Engineer: The nanobody covers a mostly helical surface of an archaeal TrmB N-terminal domain-containing protein, where hydrophobic side chains lie among charged ones.

Target: MEKSVFLKEEGNTPKNRIWSFLIVHSEYDYSMKDIARFSKVGYTTLKEIWKELRLKNIVVQTRTVGKAKMFRLNLKNPVVNKFTDYYWTVVDSVVRRENNVEEQNQHGSPSIGAIPVSARHF

Starting binder: AVQLQASGGGFVQPGGSLRLSCAASGFTSNIVVMGWFRQAPGKEREFVSYIRRIGGKTYYEDSVKGRFTISRDNSKNTVYLQMNSLRAEDTATYYCAAHVIDLDDLSLKRYWGQGTQVTVSS

Folding the sequences together gives this model.
């Protein structure tokens, strides 16, 4: 049963798919080619977006494997940390609402409802 | 698709302990959350606990907080639920769930495993 919409109303854009992949896989580094493949983004499109991500220090090069430069989300960047926290807060709220868990109400009163979440501009 | 296999249920006296495990297989790379739910006869399925893939942050239903501990082995895509100080009201079928981000449409999809029975009785 398909219920939850993460970032869907803000657009299923290449940039949003790249962000989601980087956040979910932030414990490992990847080549640009693999990031494009796993994010379902064309490599030319990823290269254009990557210029911005590098300029804003959203990603960091970690090492080189053969000729491939490896990259990871830059968790030392405060902007990255805020967006990552937002991402996981949305995930948590979807999981909790689906099962009548309510974090905002002290003492555990259940609530229901789907809440669309807008993507932030980064 | 993701397949989930839960195990470790059984019969235990009040005050006793059990450890559940749930292994994910199939296309597991985009799992963002894994967790446990339970359903007692004649009642709706309710949230017990979950753990984030990244950072390992955990959440618990109030009635199990302090008695249950969730943990995760990301290398095996497996979560564990250590259940201590068990009470009769913990009697239920326990279900593992995994939440997966679908990078094609940025939706969050939930997959269920088969239940494992936990019975707490004198």

Analyst: The structures and binding effects we discuss are plausible, but computed rather than measured. Numbering runs sequentially along each chain, with no antibody scheme. Substitutions are always in the binder, and the residues they touch are the target's. Each design modifies the template, the best so far.

Engineer: In CDR3, I101 grazes target S20, V24 and Y87, while D104 salt-bridges K40 and hydrogen-bonds N12 through its backbone. Would I101T+D104S make the binder better?

Analyst: Probably not; predicted binding is far worse. T101 only brushes V24 and Y87, and S104 loses both polar links. Nothing seems to compensate, though neither substitution can be singled out.

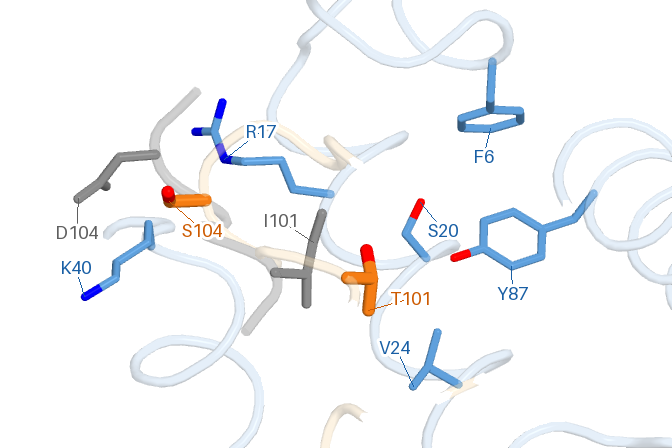
I101T+D104S near target V24, K40 and Y87, with old side chains gray, new ones orange and target residues blue. The close-ups each come from a single predicted structure, whose polar contacts are dashed; a bond that most other predictions lack is treated as absent in the text.

Engineer: Binder L103 rests on target F21, and D104 pairs with K40. Does L103F+D104L disrupt association?

Analyst: No, predicted association is promoted, and this becomes the template. F103 spreads across S20, F21, V24, H25 and S39. L104 lies against K40 and keeps the backbone bond to N12. Broader nonpolar contact probably outweighs the lost salt bridge.

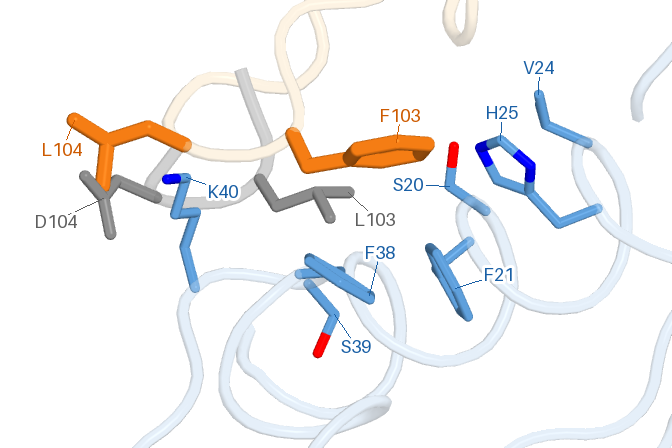
L103F+D104L near target S20, F21, S39 and K40.

Engineer: F103 covers that patch, while CDR3's R110 salt-bridges target E98. Does F103K+R110T reduce the binder's hold?

Analyst: Yes, the modelled hold is reduced. In a different pose, K103 reaches H25 and E27, and T110 has no lasting partner. Losing either the ring or the E98 pairing could be responsible.

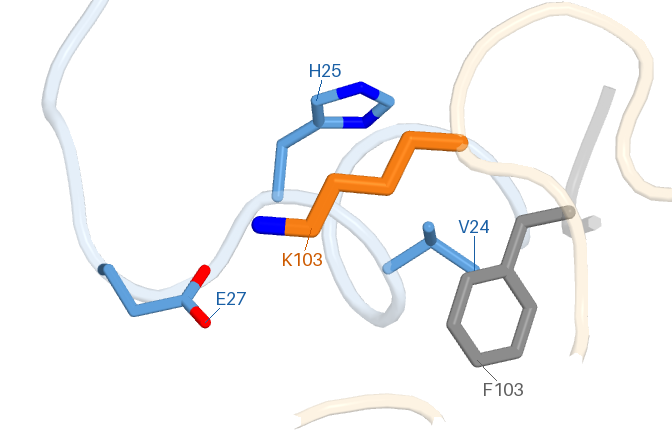
F103K near target H25 and E27, with the old binder overlaid on the new pose.

Engineer: In CDR3, H99 touches target V95 and hydrogen-bonds E98, and S107 touches K3. True or false: H99N+S107G would favor binding.

Analyst: False; predicted binding is about the same. Glycine only skims the target's N-terminus, but asparagine keeps the E98 bond, which may suffice. The template stays.

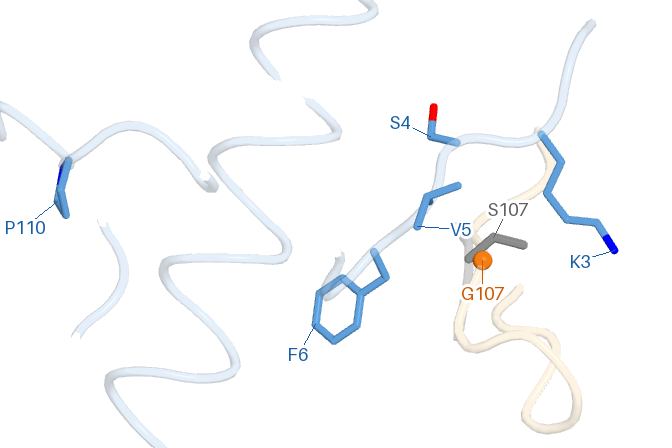
S107G near target K3, S4, V5 and F6.

Engineer: CDR1's S29 just brushes target H25. Would S29Y make the binder better?

Analyst: Probably not; it is predicted to be worse. Y29 lies against E27 in a different pose, suggesting that this loop cannot fit the ring into the previous arrangement.

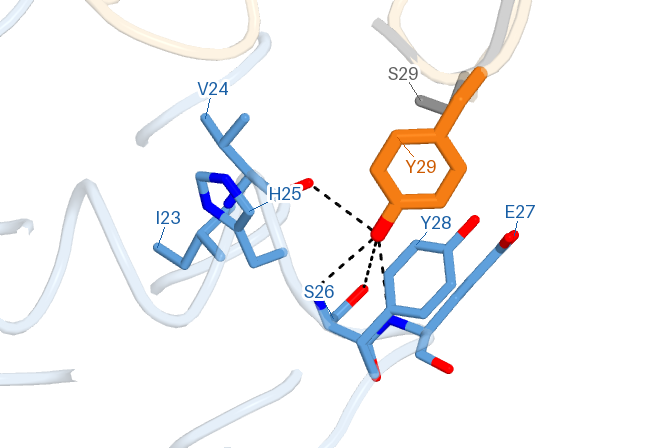
S29Y near target H25 and E27, with the old binder overlaid on the new pose.

Engineer: The template's I101 sits against target F6 and V24, and R110 pairs with E98. Does I101R+R110K disrupt association?

Analyst: Yes, predicted association is severely disrupted. No reliable pose emerges, so contacts cannot explain it. A charge among hydrophobic neighbors is one possible cause.

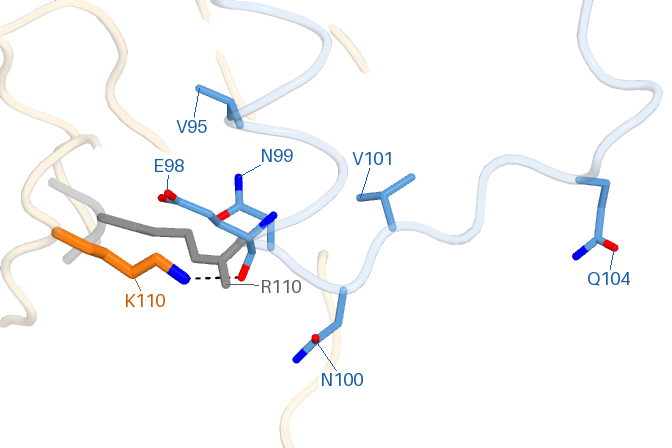
R110K near target E98 and N99.

Engineer: Binder S29 grazes target H25, and N30 hydrogen-bonds it. Does S29Y+N30G loosen the hold?

Analyst: No, the predicted hold becomes firmer, giving a new template. The pose shifts: Y29 meets H25 and F38, and G30 bonds to H25 through its backbone. Binder V32 gains V91 and framework N74 bonds to E27, while I101 and F103 leave V24. Since tyrosine alone fares worse, glycine's flexibility probably lets the ring settle.

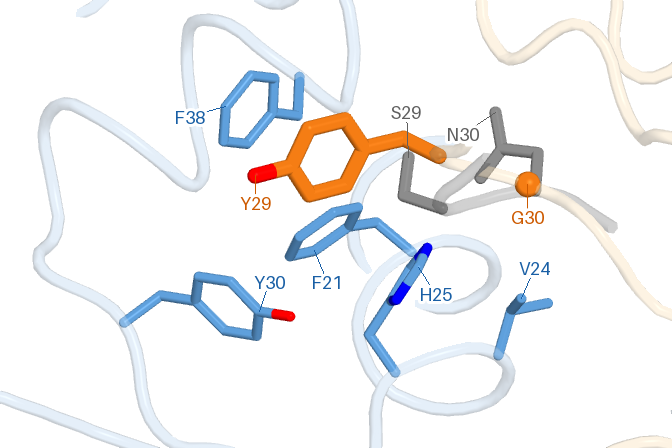
S29Y+N30G near target H25 and F38, with the old binder overlaid on the new pose.

Engineer: CDR2's Y59 leans on target R96, and CDR3's D105 skims N12. True or false: Y59L+D105R would favor binding.

Analyst: False; computed binding hardly changes, so neither is kept. L59 touches R96 and V101, and R105 still only skims N12. Both positions seem tolerant.

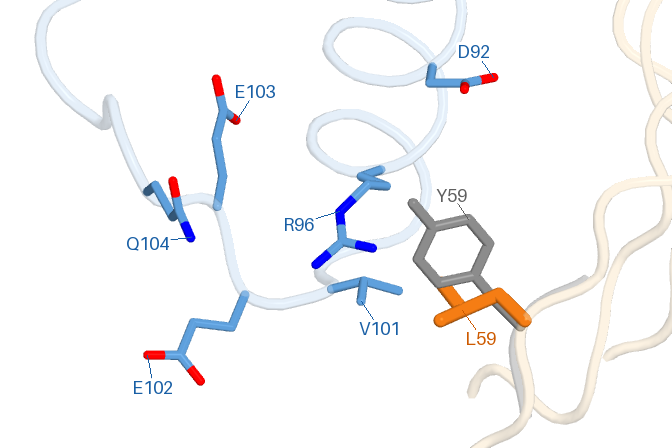
Y59L near target R96 and V101.

Engineer: F103 covers target S20, F21 and S39. CDR3's L106 nestles among F6, N12, N16 and R17, with a backbone bond to V5. Would F103R+L106F improve the binder?

Analyst: Probably not; the prediction is worse. R103 turns to H25 and E27, while F106 moves onto S20, F21 and V24. The shifted pose strips Y29 and G30 of their H25 contacts, which may explain the loss.

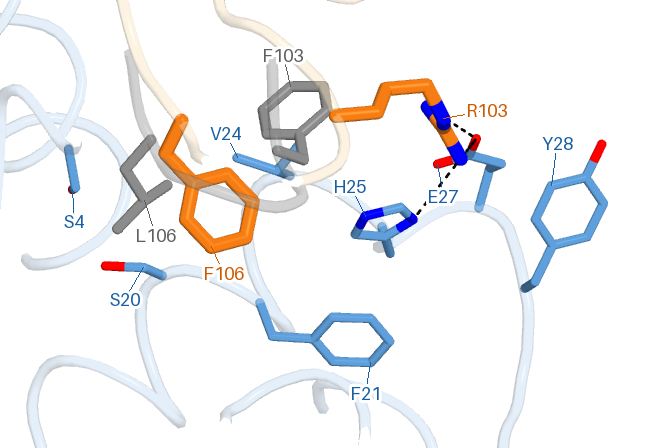
F103R+L106F near target F21, H25 and E27, with the old binder overlaid on the new pose.

Engineer: Binder I101 now touches target V5, with F103 on its usual patch. Does I101H+F103L disrupt association?

Analyst: Yes, modelled association is greatly weakened. H101 hydrogen-bonds Y87, but L103 retains only S20, and G30 loses H25 as the pose shifts. The new bond apparently cannot repay those losses.

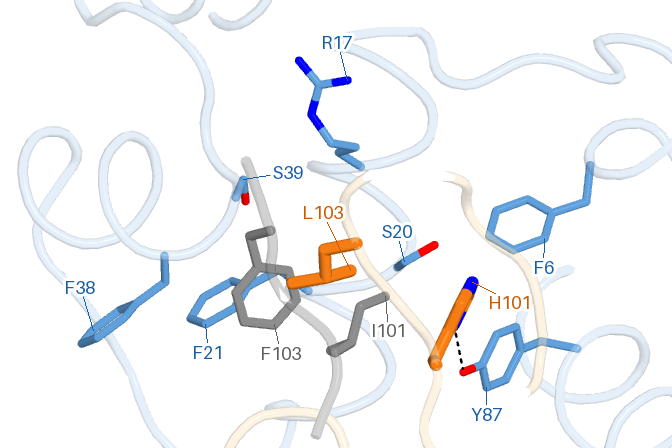
I101H+F103L near target S20, F21 and Y87.

Engineer: Binder Y29 lies on target H25 and F38, and S107 grazes K3 and S4. Does Y29S+S107G reduce the hold?

Analyst: Yes, the predicted hold drops sharply. Neither new residue keeps a stable contact, the pose shifts, and G30 loses H25. S107G is tolerated alongside H99N, so the missing tyrosine is the likelier cause.

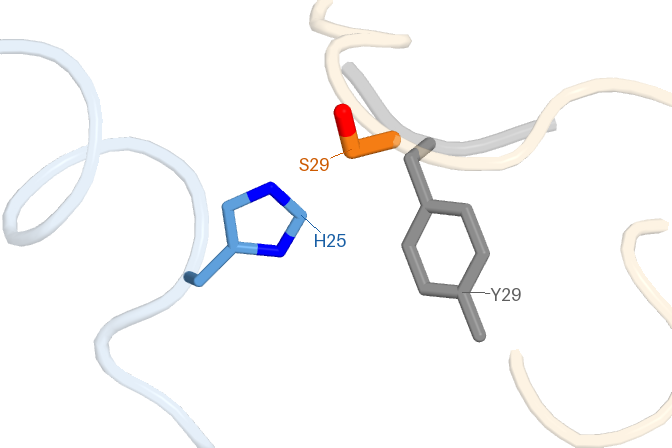
Y29S near target H25, with the old binder overlaid on the new pose.

Engineer: L106 sits among target F6, N12, N16 and R17. True or false: L106V would favor binding.

Analyst: False; it is expected to disfavor binding strongly. V106 touches L7, N12 and R17, but its backbone bond to V5 disappears, as does L104's to N12. Shorter, beta-branched valine probably seats the loop poorly.

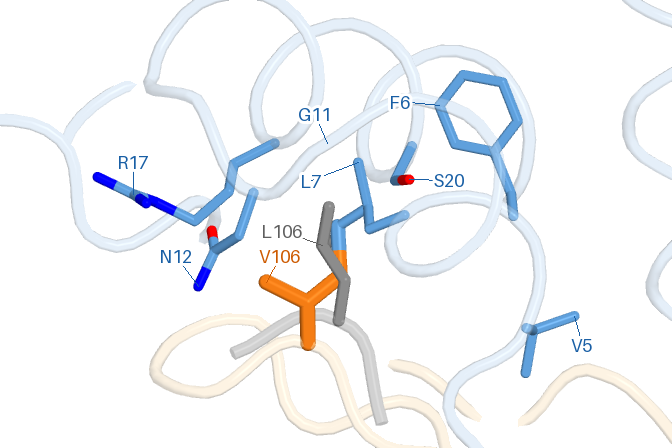
L106V near target V5, L7, N12 and R17.

Engineer: Binder L104 rests on target K40, its backbone bonded to N12. Would L104R make the binder better?

Analyst: Probably not; predicted binding looks unchanged, and leucine stays. R104 keeps both contacts, its long aliphatic stem perhaps standing in for leucine.

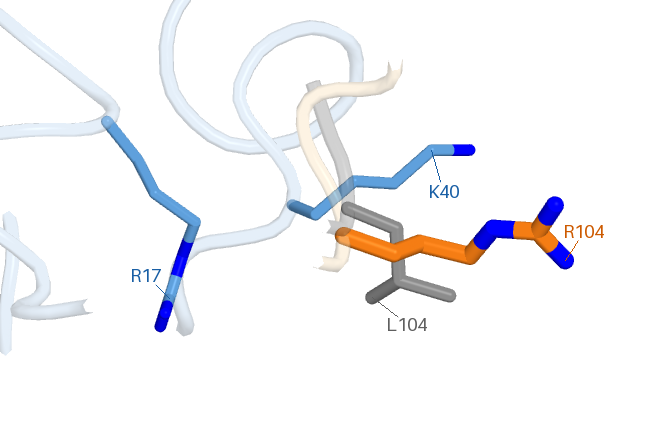
L104R near target R17 and K40.

Engineer: CDR1's I31 brushes target V24, and H99 engages V95 and E98. Does I31M+H99G disrupt association?

Analyst: Yes, computed association is weakened. M31 remains peripheral, G99 loses both partners, and a shifted pose moves Y29 off H25 and F38. Unlike asparagine, glycine has no side chain to bond with E98, which may matter.

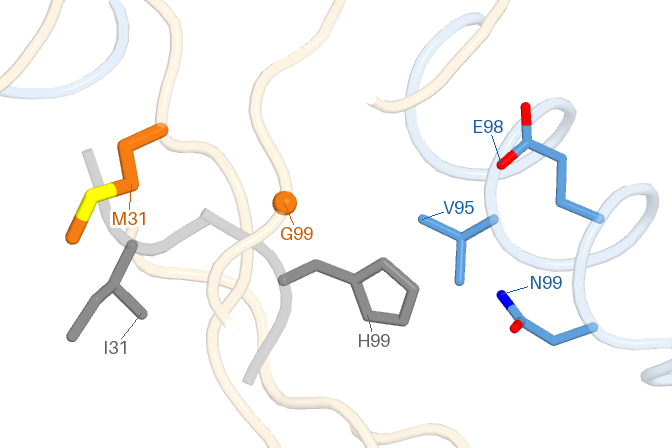
I31M+H99G with target V95, E98 and N99.

Engineer: CDR2's Y50 lies against target V95 and R96, and L106 occupies its niche by N16 and R17. Does Y50Q+L106E reduce the hold?

Analyst: Yes, the predicted hold is reduced. Q50 hydrogen-bonds target N99, while E106 touches L7 and bonds to S20. These polar links seem a poor exchange for hydrophobic packing and the V5 backbone bond.

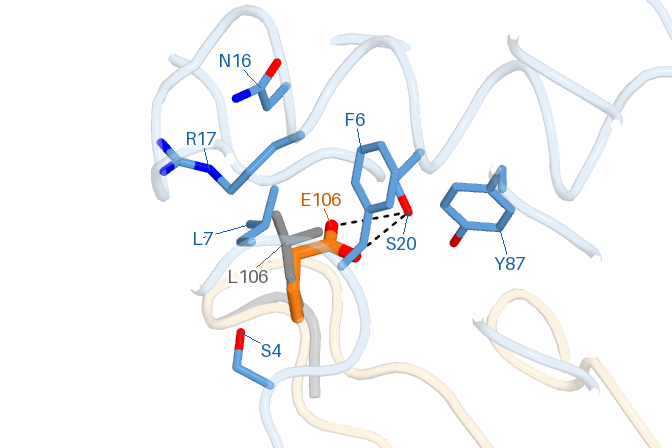
L106E near target L7, R17 and S20.

Engineer: Y29 covers target H25 and F38, and F103 covers S20, F21 and S39. True or false: Y29S+F103L would favor binding.

Analyst: False; predicted binding is far weaker. In a shifted pose, S29's backbone bonds to H25 in place of G30's, and L103 keeps S20 and F21 but loses S39. The smaller side chains probably bury too little surface.

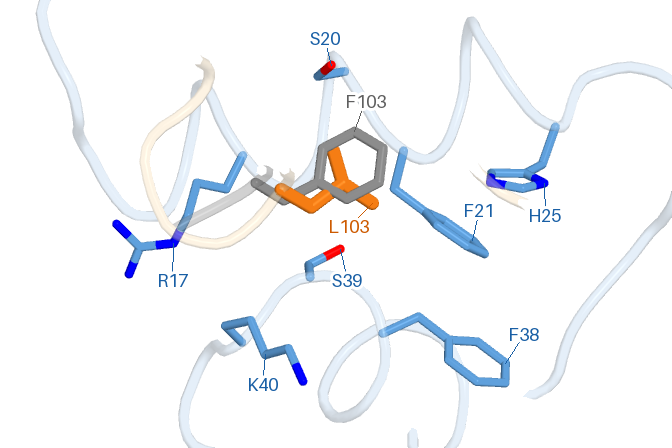
F103L near target S20, F21 and S39.

Engineer: With F103 on that same patch and S107 skimming target K3 and S4, would F103N+S107E make the binder better?

Analyst: Probably not; the prediction is much worse. E107 gains a salt bridge to K8, but N103 touches only S39. A peripheral charge pair apparently cannot replace the aromatic contact.

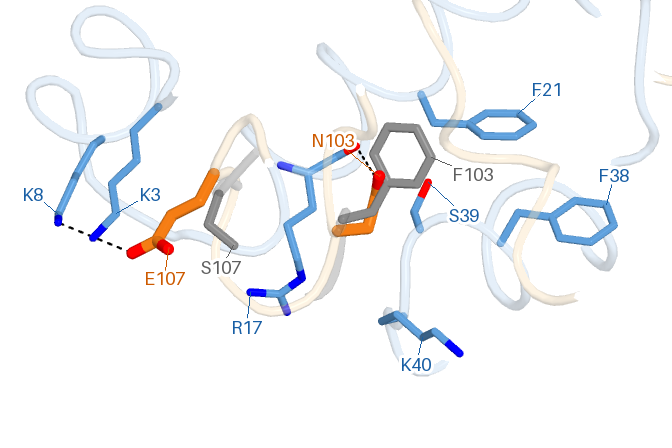
F103N+S107E near target K8, F21 and S39.

Engineer: CDR1's V33 touches target V95. Does V33A disrupt association?

Analyst: No, predicted association is promoted, and the substitution is kept. A33 makes no lasting contact, but binder H99 now presses against E98. A smaller side chain may give its neighbors room, though the contacts explain this only partly.

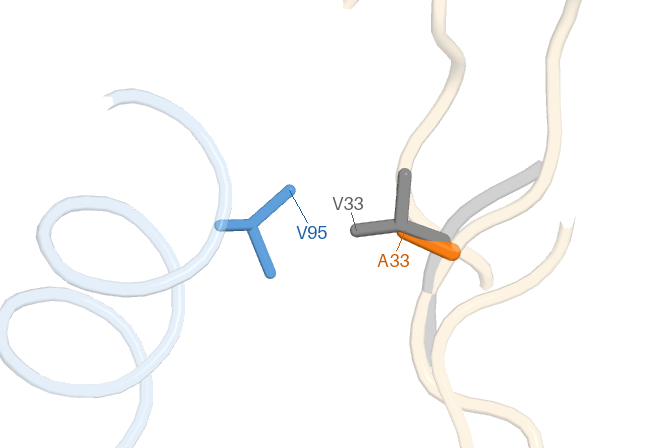
V33A near target V95.

Engineer: Which design comes out best?

Analyst: The one carrying S29Y+N30G+V33A+L103F+D104L, predicted to bind far better than the start.

Its sequence: AVQLQASGGGFVQPGGSLRLSCAASGFTYGIVAMGWFRQAPGKEREFVSYIRRIGGKTYYEDSVKGRFTISRDNSKNTVYLQMNSLRAEDTATYYCAAHVIDFLDLSLKRYWGQGTQVTVSS

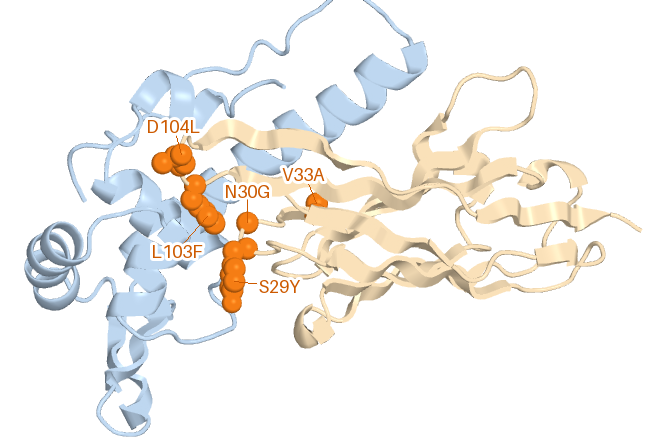
The final complex, with the target pale blue, the binder pale orange and side chains that differ from the start as orange spheres.

Engineer: What does this target want from a binder?

Analyst: The predictions favor two aromatic anchors: binder F103 on target S20, F21 and S39, and Y29 on H25 and F38, accompanied by flexible G30. They also favor leucine at 106 near target N12, N16 and R17, and small alanine at 33. With less certainty, they support hydrophobic I101, a hydrogen-bonding side chain at 99 and R110 near target E98. Binder V32, R52 and I54 meet target W88 in both the starting and final designs, but their importance is untested.

Binder positions 59, 104, 105 and 107 appear to allow some variety. Designs that remove either anchoring ring, shorten L106, or put charge at 101, 103 or 106 are all predicted to bind worse, even when they gain a hydrogen bond or salt bridge.